# Mutations in a nanobody against a DUF1249 domain-containing protein

## Target, site and starting design

The target is a DUF1249 domain-containing protein from Gammaproteobacteria; DUF marks a domain of unknown function.

Target sequence: MSHTIQRRHIHDLRRLHEVNYQLVMQLIPDMLNMGDAAVSRVREGDDLHLQIIERSPYTTALSLTHHFQAGSIRLPVPDLWLRVYHDVCVAEAIAQLDGNSPAHARAYDWHEGLDTDIKRKLNIFTEKWLRHCLQQGHSFHS

The site combines a helical face (I118, K121, L122, F125, K128, W129, H132) with strands carrying F68, A70, I73, L75 and V77, and nearby loops that include S72 and D98; Q96 lies at a strand edge. It is largely greasy, with positive charge on the helix and a negative charge at D98.

The binder is a nanobody, numbered sequentially along the chain.

Starting binder sequence: DVQLVESGGGLVQPGGSLRLSCAASESLLIFYYMAWYRQGPGEQRELVAVIMRGNSTVYADSVKGRFTISRDNAKNMVYLLMSNLRPEDTAVYYCNRLLFDPWGQGTQVTVSS

In CDR1, S27 hydrogen-bonds to target K121, F31 packs on I118 and L122, Y32 packs on F125, and Y33 packs on L75 and V77 while hydrogen-bonding to D98. In CDR2, R53 pairs with D98 and V58 packs on I73 and L75. In CDR3, L98 and L99 cover F68 and V77, and F100 meets F125 and K128. Framework residue L47 packs on F68, A70 and I73.

Both the structures and the effects described here are computed, by scoring predicted models at the binding interface, and none is measured. Each candidate is compared with the current lead, the best design so far.

## S27→N + Y32→R + Y33→F

This candidate is inferior by the score, and the starting design remains the current lead. The mutations replace a hydrogen bond to target K121 (S27), packing on F125 (Y32), and both packing on L75 and V77 and a hydrogen bond to D98 (Y33). The model does not place the new side chains reliably, so their contacts cannot be read. One likely cost is the hydroxyl of Y33, which F lacks, but the three mutations are not separated.

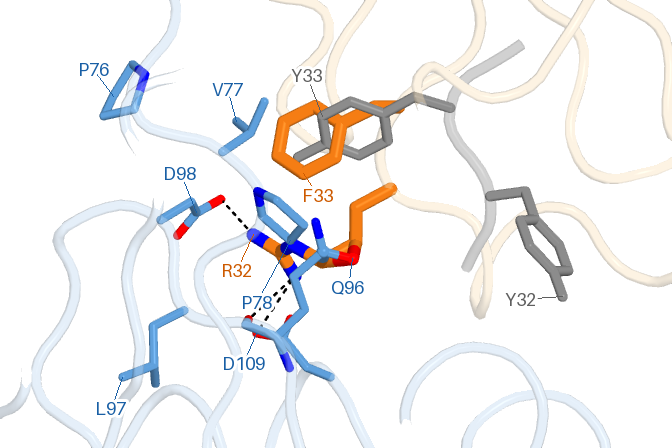
Close-up of Y33→F and Y32→R near target residues V77, P78, Q96 and D98, with the old side chains gray, the new ones orange and the target's residues blue. These views use one predicted model apiece and draw its polar contacts as dashes; only those that persist from model to model count as bonds in the text.

## L29→V + Y32→F + F100→I

This candidate scores about level with the current lead, which stays unchanged. Position 29 has no steady target contact before or after. F32 packs on target L122 instead of F125, while I100 keeps F125 and K128 and adds W129. The pose also shifts: F31 loses its backbone hydrogen bond to Q96 and its packing on I118 and L122, and I30 gains packing on K121. Gains and losses plausibly offset one another, since the replacements at 32 and 100 remain greasy.

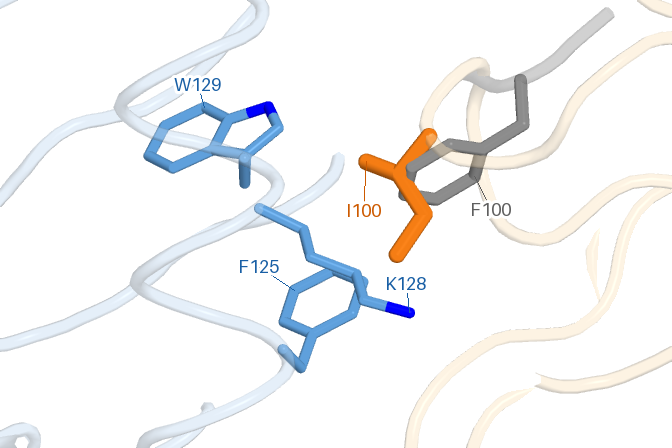
Close-up of F100→I beside target residues F125, K128 and W129.

## F31→Y + Y32→R + Y33→K

The combination is predicted to weaken binding, and the current lead holds. In that lead, F31 makes a backbone hydrogen bond to target Q96 and packs on I118 and L122, Y32 packs on F125, and Y33 reaches L75, V77 and D98. Again the replacements have no dependable predicted position. A reasonable inference is that charged R and K suit the greasy surfaces under Y32 and Y33 less well than aromatic rings, though no single mutation can be blamed.

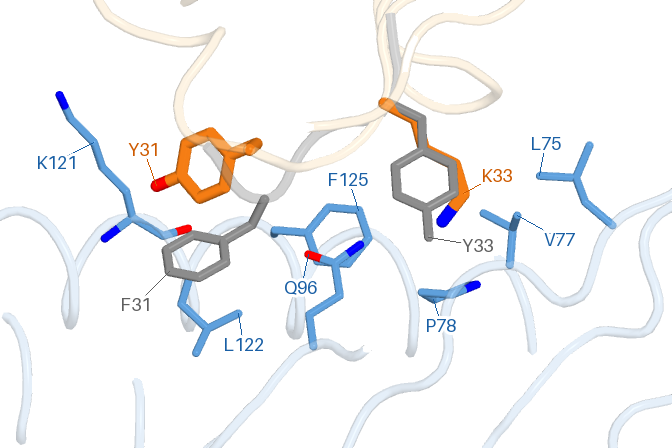
Close-up of Y33→K and F31→Y, with the variant laid onto the earlier design's pose, near target residues L75, V77, Q96, K121 and F125.

## L28→D + G54→N + N55→G

This candidate is superior by the score and becomes the current lead, carrying D28, N54 and G55 forward. L28 has no steady target contact, whereas D28 packs on K121 and forms a salt bridge with it. N54 gains a backbone hydrogen bond to D98, where G54 makes only slight contact; position 55 stays without steady contact. Elsewhere, F100 exchanges packing on K128 for H132. The opposite charges of D28 and K121 offer a plausible reason for the gain, but the trio is not separated.

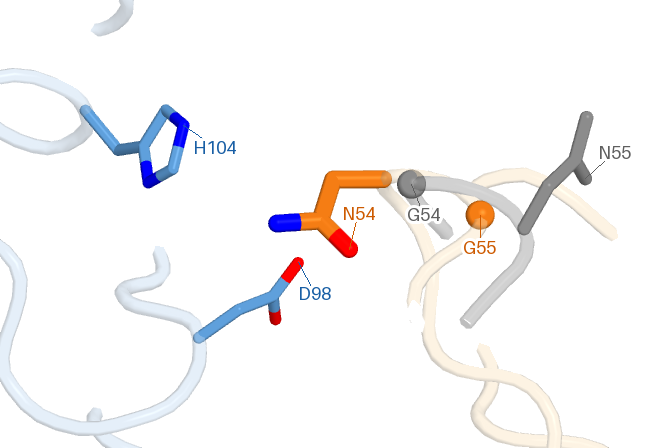
Close-up of G54→N and N55→G near target residues D98 and H104.

## R53→T

This single mutation is predicted to strengthen binding, and T53 joins the current lead. On paper it gives up a good deal: R53 hydrogen-bonds to the backbone of target Q96, packs on Q96 and D98, and forms a salt bridge with D98, whereas T53 only packs on Q96. Elsewhere, Y32 and F100 gain packing on K128 and L99 gains H132, while L98 loses V77. These new contacts may compensate, but the contacts at position 53 do not themselves explain the improvement.

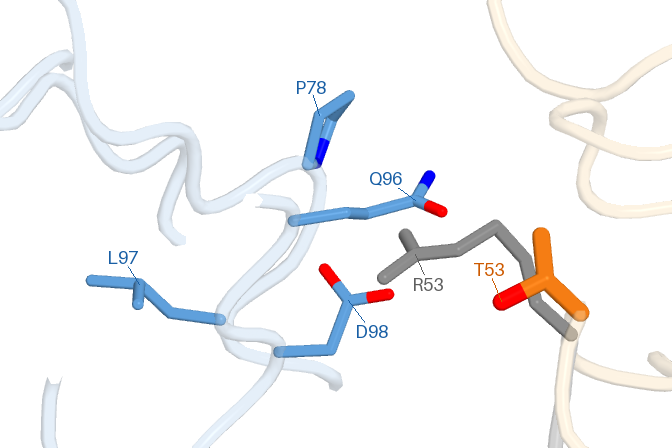
Close-up of R53→T near target residues P78, Q96, L97 and D98.

## T57→A

The score hardly moves, so the current lead is kept with T57. Neither T57 nor A57 makes steady contact with the target. The likely reason for the flat result is simply that this side chain lies away from the interface.

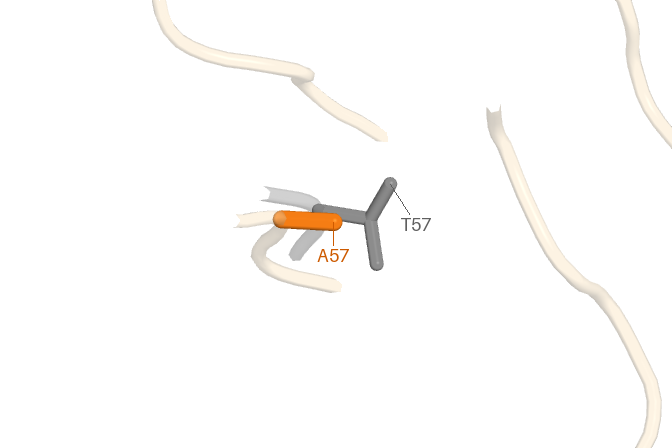
Close-up of T57→A, where no target residue is close enough to be drawn.

## Y33→H

This candidate is far inferior by the score, and Y33 stays in the current lead. Y33 packs on target V77, P78, D98 and F125 and hydrogen-bonds to Q96 and D98. H33 retains only the packing on V77 and the hydrogen bond to D98. Y32 also loses K128, V58 loses L75, and L99 exchanges H132 for H66. As the mutation stands alone, the drop belongs to it; the smaller ring of H probably covers too little of this surface.

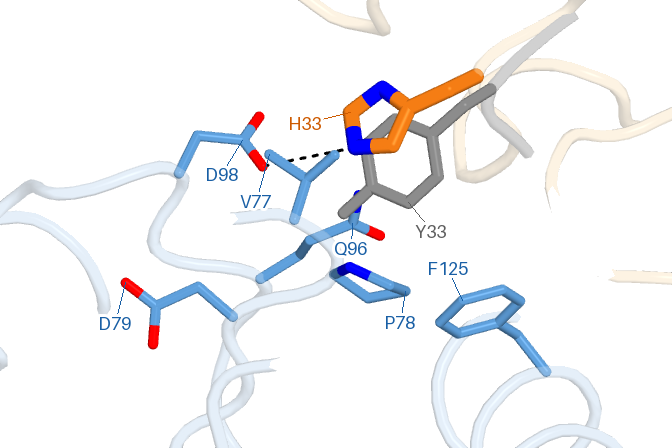
Close-up of Y33→H near target residues V77, P78, Q96, D98 and F125.

## D28→N + L29→I + I30→R

Binding is predicted to weaken greatly, and the current lead is unchanged. N28 loses the salt bridge to target K121 and nearly all contact with it. Position 29 again has no steady contact. I30, which only grazes R106, I118 and K121, becomes an R30 that packs on I118. Removing a negative charge and adding a positive one both seem ill-suited to a patch containing K121 and R106, although the candidate does not show which change matters more.

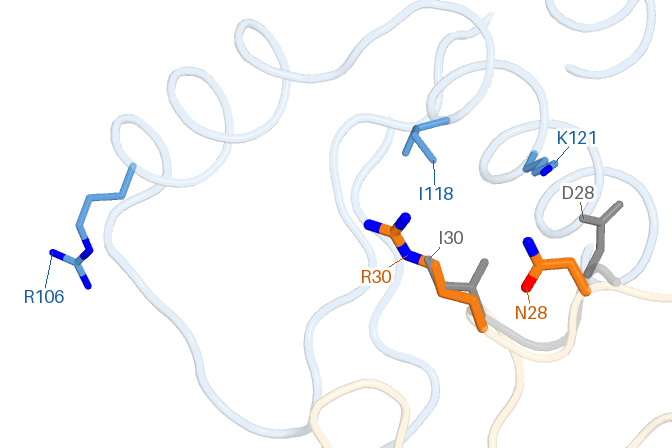
Close-up of I30→R and D28→N near target residues R106, I118 and K121.

## F31→L + T53→L + V58→M

The trio is inferior by the score and is not carried forward. F31 has a backbone hydrogen bond to target Q96 and packs on Y108, I118, K121, L122 and F125; L31 retains only I118. L53 gains packing on L97 and D98 and a backbone hydrogen bond to D98, while M58 keeps L75 but loses I73. Elsewhere, Y33 gives up its hydrogen bond to D98 for one to the backbone of L97, and E26 gains a salt bridge with K121. The shrinking contact at position 31 may outweigh these gains, but the mutations remain confounded.

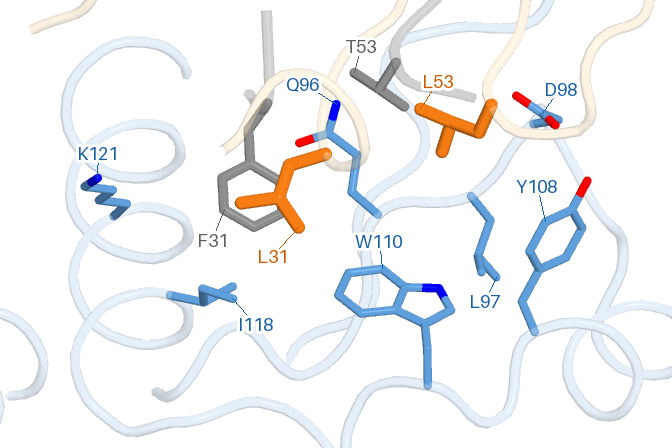
Close-up of F31→L and T53→L near target residues Q96, D98, Y108, I118 and K121.

## F31→M + M52→K + D101→E

This candidate is superior by the score, and M31, K52 and E101 enter the current lead. M31 preserves the backbone hydrogen bond to target Q96 and the packing on K121, L122 and F125, losing Y108 and I118. K52 moves from L75 to pack on D98, whose opposite charge could favor it. Position 101 has no steady contact in either form. Elsewhere, T53 gains a hydrogen bond to Q96, L98 regains V77 and L99 gains H66, while V50 and V58 lose L75. The credit cannot be divided among the three.

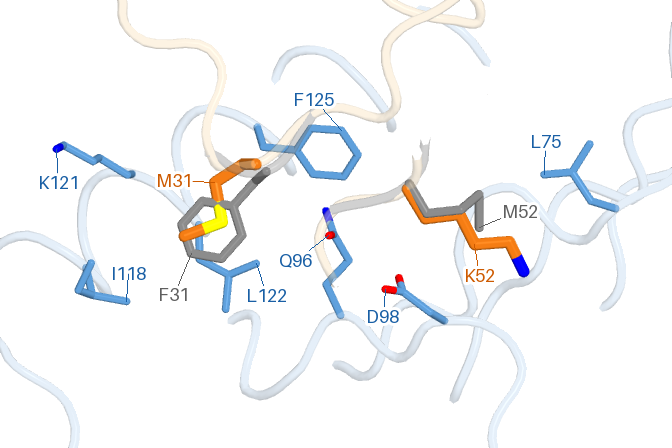
Close-up of F31→M and M52→K near target residues L75, Q96, D98, K121, L122 and F125.

## V58→M

Alone, this mutation leaves the score essentially unchanged, and the current lead keeps V58. V58 packs on target I73; M58 does so too and adds L75. Both side chains are greasy, which plausibly makes them interchangeable here. The result also hints that M58 was not the main burden in the earlier trio, though the surrounding design has since changed.

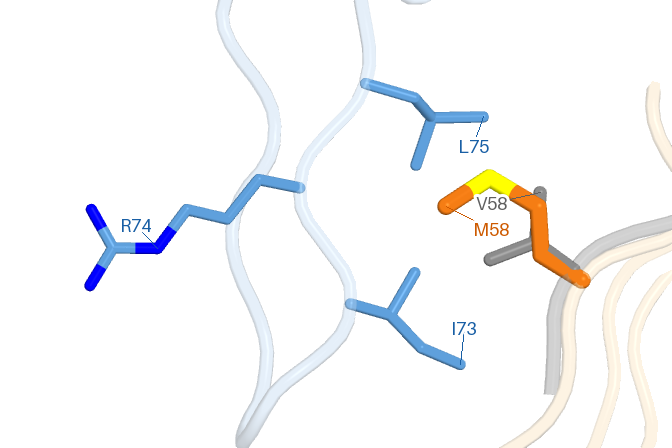
Close-up of V58→M near target residues I73, R74 and L75.

## Y32→N + T53→F + F100→A

This candidate is far inferior by the score, and the current lead stands. N32 has no steady contact in place of Y32's packing on target F125 and K128. A100 likewise loses everything F100 reaches: F125, K128, W129 and H132. F53 packs on Q96 but lacks T53's hydrogen bonds to Q96 and D98. The pose shifts, and D28, M31 and Y33 each lose a polar contact. Losing two aromatic side chains over the helix is a likely factor, not an isolated one.

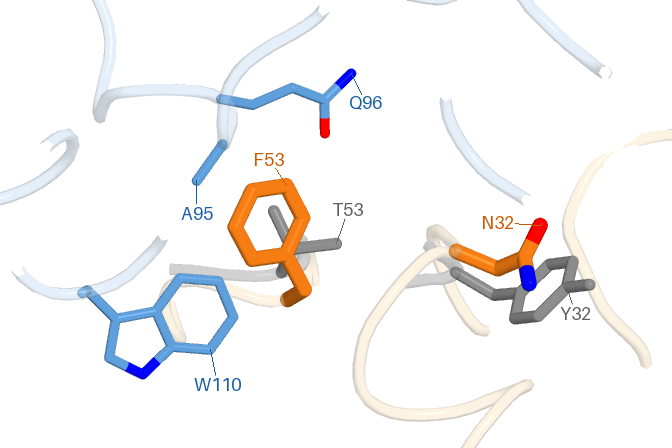
Close-up of T53→F and Y32→N, with the old binder laid onto the new pose, near target residues A95, Q96 and W110.

## Y32→G + Y59→D + L98→I

Predicted binding is much weaker, and the current lead is retained. I98 packs on target F68 and V77 just as L98 does, and position 59 only brushes I73 in both forms. G32, however, loses the packing on F125 and K128. The salt bridge of D28 moves from K121 to K128, and L99 loses H132. The absence of a side chain at 32 is the most visible deficit, but the combination leaves its share unproven.

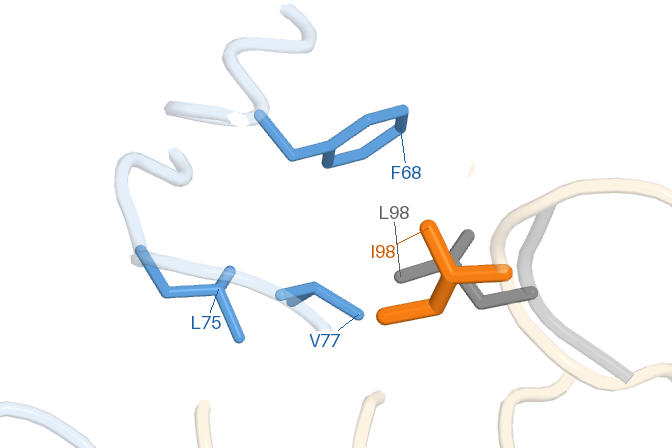
Close-up of L98→I near target residues F68, L75 and V77.

## Y32→S + L98→G + L99→I

This candidate falls far below the current lead, which does not change. S32 still packs on target F125 but not K128. G98 loses F68 and V77, and I99 keeps only H132 from a set that includes H66, F68, V77 and a backbone hydrogen bond to H132. D28 also loses its salt bridge with K121. Less greasy cover over F68 and V77 probably contributes, though the three mutations cannot be ranked.

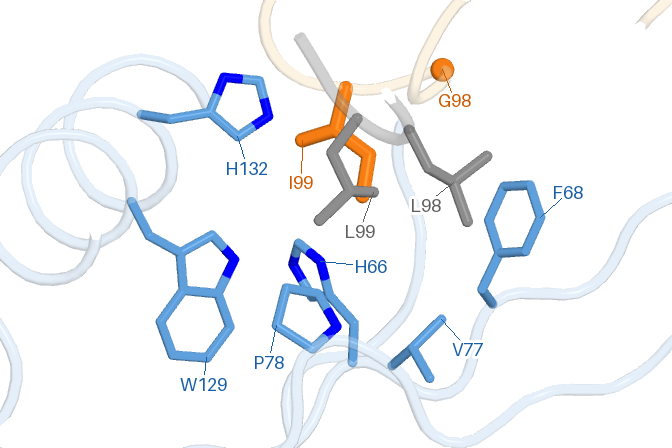
Close-up of L99→I and L98→G near target residues H66, F68, V77, W129 and H132.

## T53→Q + Y59→P + F100→N

The outcome is a large predicted loss of binding, and the current lead remains. Q53 barely meets target Q96, where T53 hydrogen-bonds to both Q96 and D98. P59 is as marginal against I73 as Y59. N100 loses F100's packing on F125, K128, W129 and H132, and M31 loses its backbone hydrogen bond to Q96. A small polar side chain is a poor substitute for an aromatic ring on this greasy patch, which may account for part of the loss.

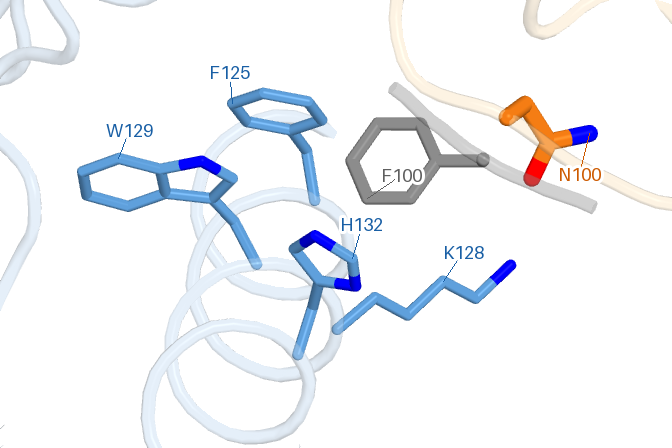
Close-up of F100→N near target residues F125, K128, W129 and H132.

## L99→W

This single mutation is superior by the score, and W99 is carried into the current lead. L99 packs on target H66, F68, V77 and H132 and makes a backbone hydrogen bond to H132. W99 loses that bond but hydrogen-bonds to H66 and packs on F68, V77, P78, F125, W129 and H132. Elsewhere, T53 loses its hydrogen bond to Q96 and L98 loses V77, while V50 gains L75. The larger aromatic surface of W is the likely advantage, as it spans both strand and helix residues.

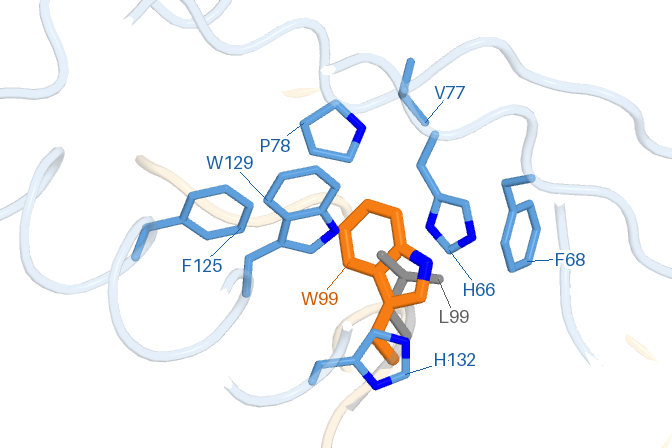
Close-up of L99→W near target residues H66, F68, V77, P78, F125, W129 and H132.

## Y33→R + R97→S + F100→I

This candidate is far inferior by the score and leaves the current lead intact. R33 packs on target L75 and V77 but loses P78, Q96, F125 and all contact with D98, including the hydrogen bond. S97 removes a positive charge close to K128, yet makes no steady contact itself. I100 loses F125, K128 and W129. The exchange of an aromatic ring for a charged chain at 33 is a plausible contributor, inseparable here from the loss at 100.

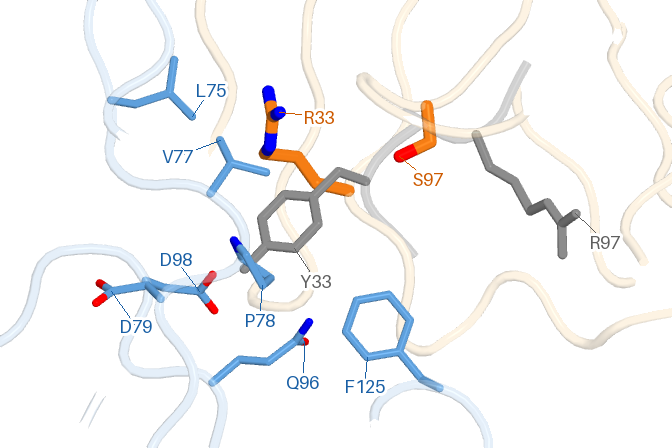
Close-up of Y33→R and R97→S near target residues L75, V77, P78, Q96, D98 and F125.

## The final design

The best design is therefore the lead established by L99→W. It differs from the start by L28→D, F31→M, M52→K, R53→T, G54→N, N55→G, L99→W and D101→E, and scores far better than the starting design.

Final binder sequence: DVQLVESGGGLVQPGGSLRLSCAASESDLIMYYMAWYRQGPGEQRELVAVIKTNGSTVYADSVKGRFTISRDNAKNMVYLLMSNLRPEDTAVYYCNRLWFEPWGQGTQVTVSS

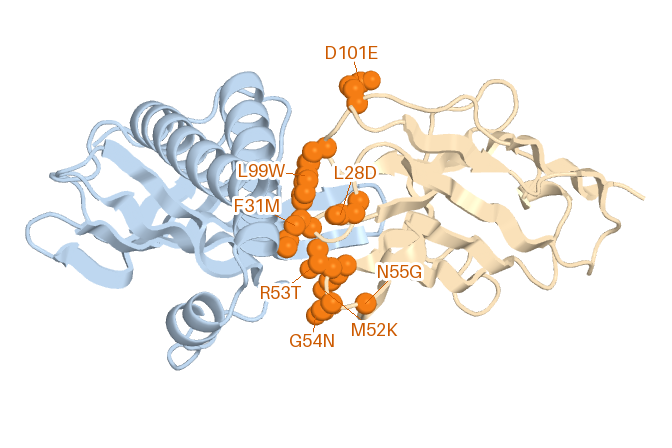
The whole final complex, with the target pale blue, the binder pale orange, and the side chains that differ from the start shown as orange spheres.

## What this target wants from a binder

The predictions favor an aromatic core that bridges the target's strands and helix. Y33 is the clearest requirement: H alone costs a great deal, and F, K and R appear only in losing combinations. W99 is favored over L by a direct comparison. At 32, an aromatic side chain looks preferable, since F appears in a neutral group while R, N, G and S all sit in inferior ones. F100 covers F125, K128 and W129; I is tolerated in one combination but loses these contacts in another, and A and N accompany large losses.

Around this core, charge should complement the target. An acidic residue at 28 suits K121, although its benefit is never isolated. K52 lies near D98 in one lead but packs on V77 in the final design, so its role is less certain. R97 remains close to the like-charged K128, and the only replacement tried there, S, is confounded.

Other positions need shape more than a specific residue. M31 retains useful contacts where L31 loses most of them, though both come in groups. T53 is favored over R53 despite losing a salt bridge, a caution against counting polar contacts alone. V and M are equivalent at 58, and position 57 appears indifferent. At 98, a greasy side chain maintains contact with F68, while G does not.

What to avoid, on these predictions, is stripping aromatic cover from F125 and its neighbors, placing charged chains at 32 or 33, or adding positive charge beside K121.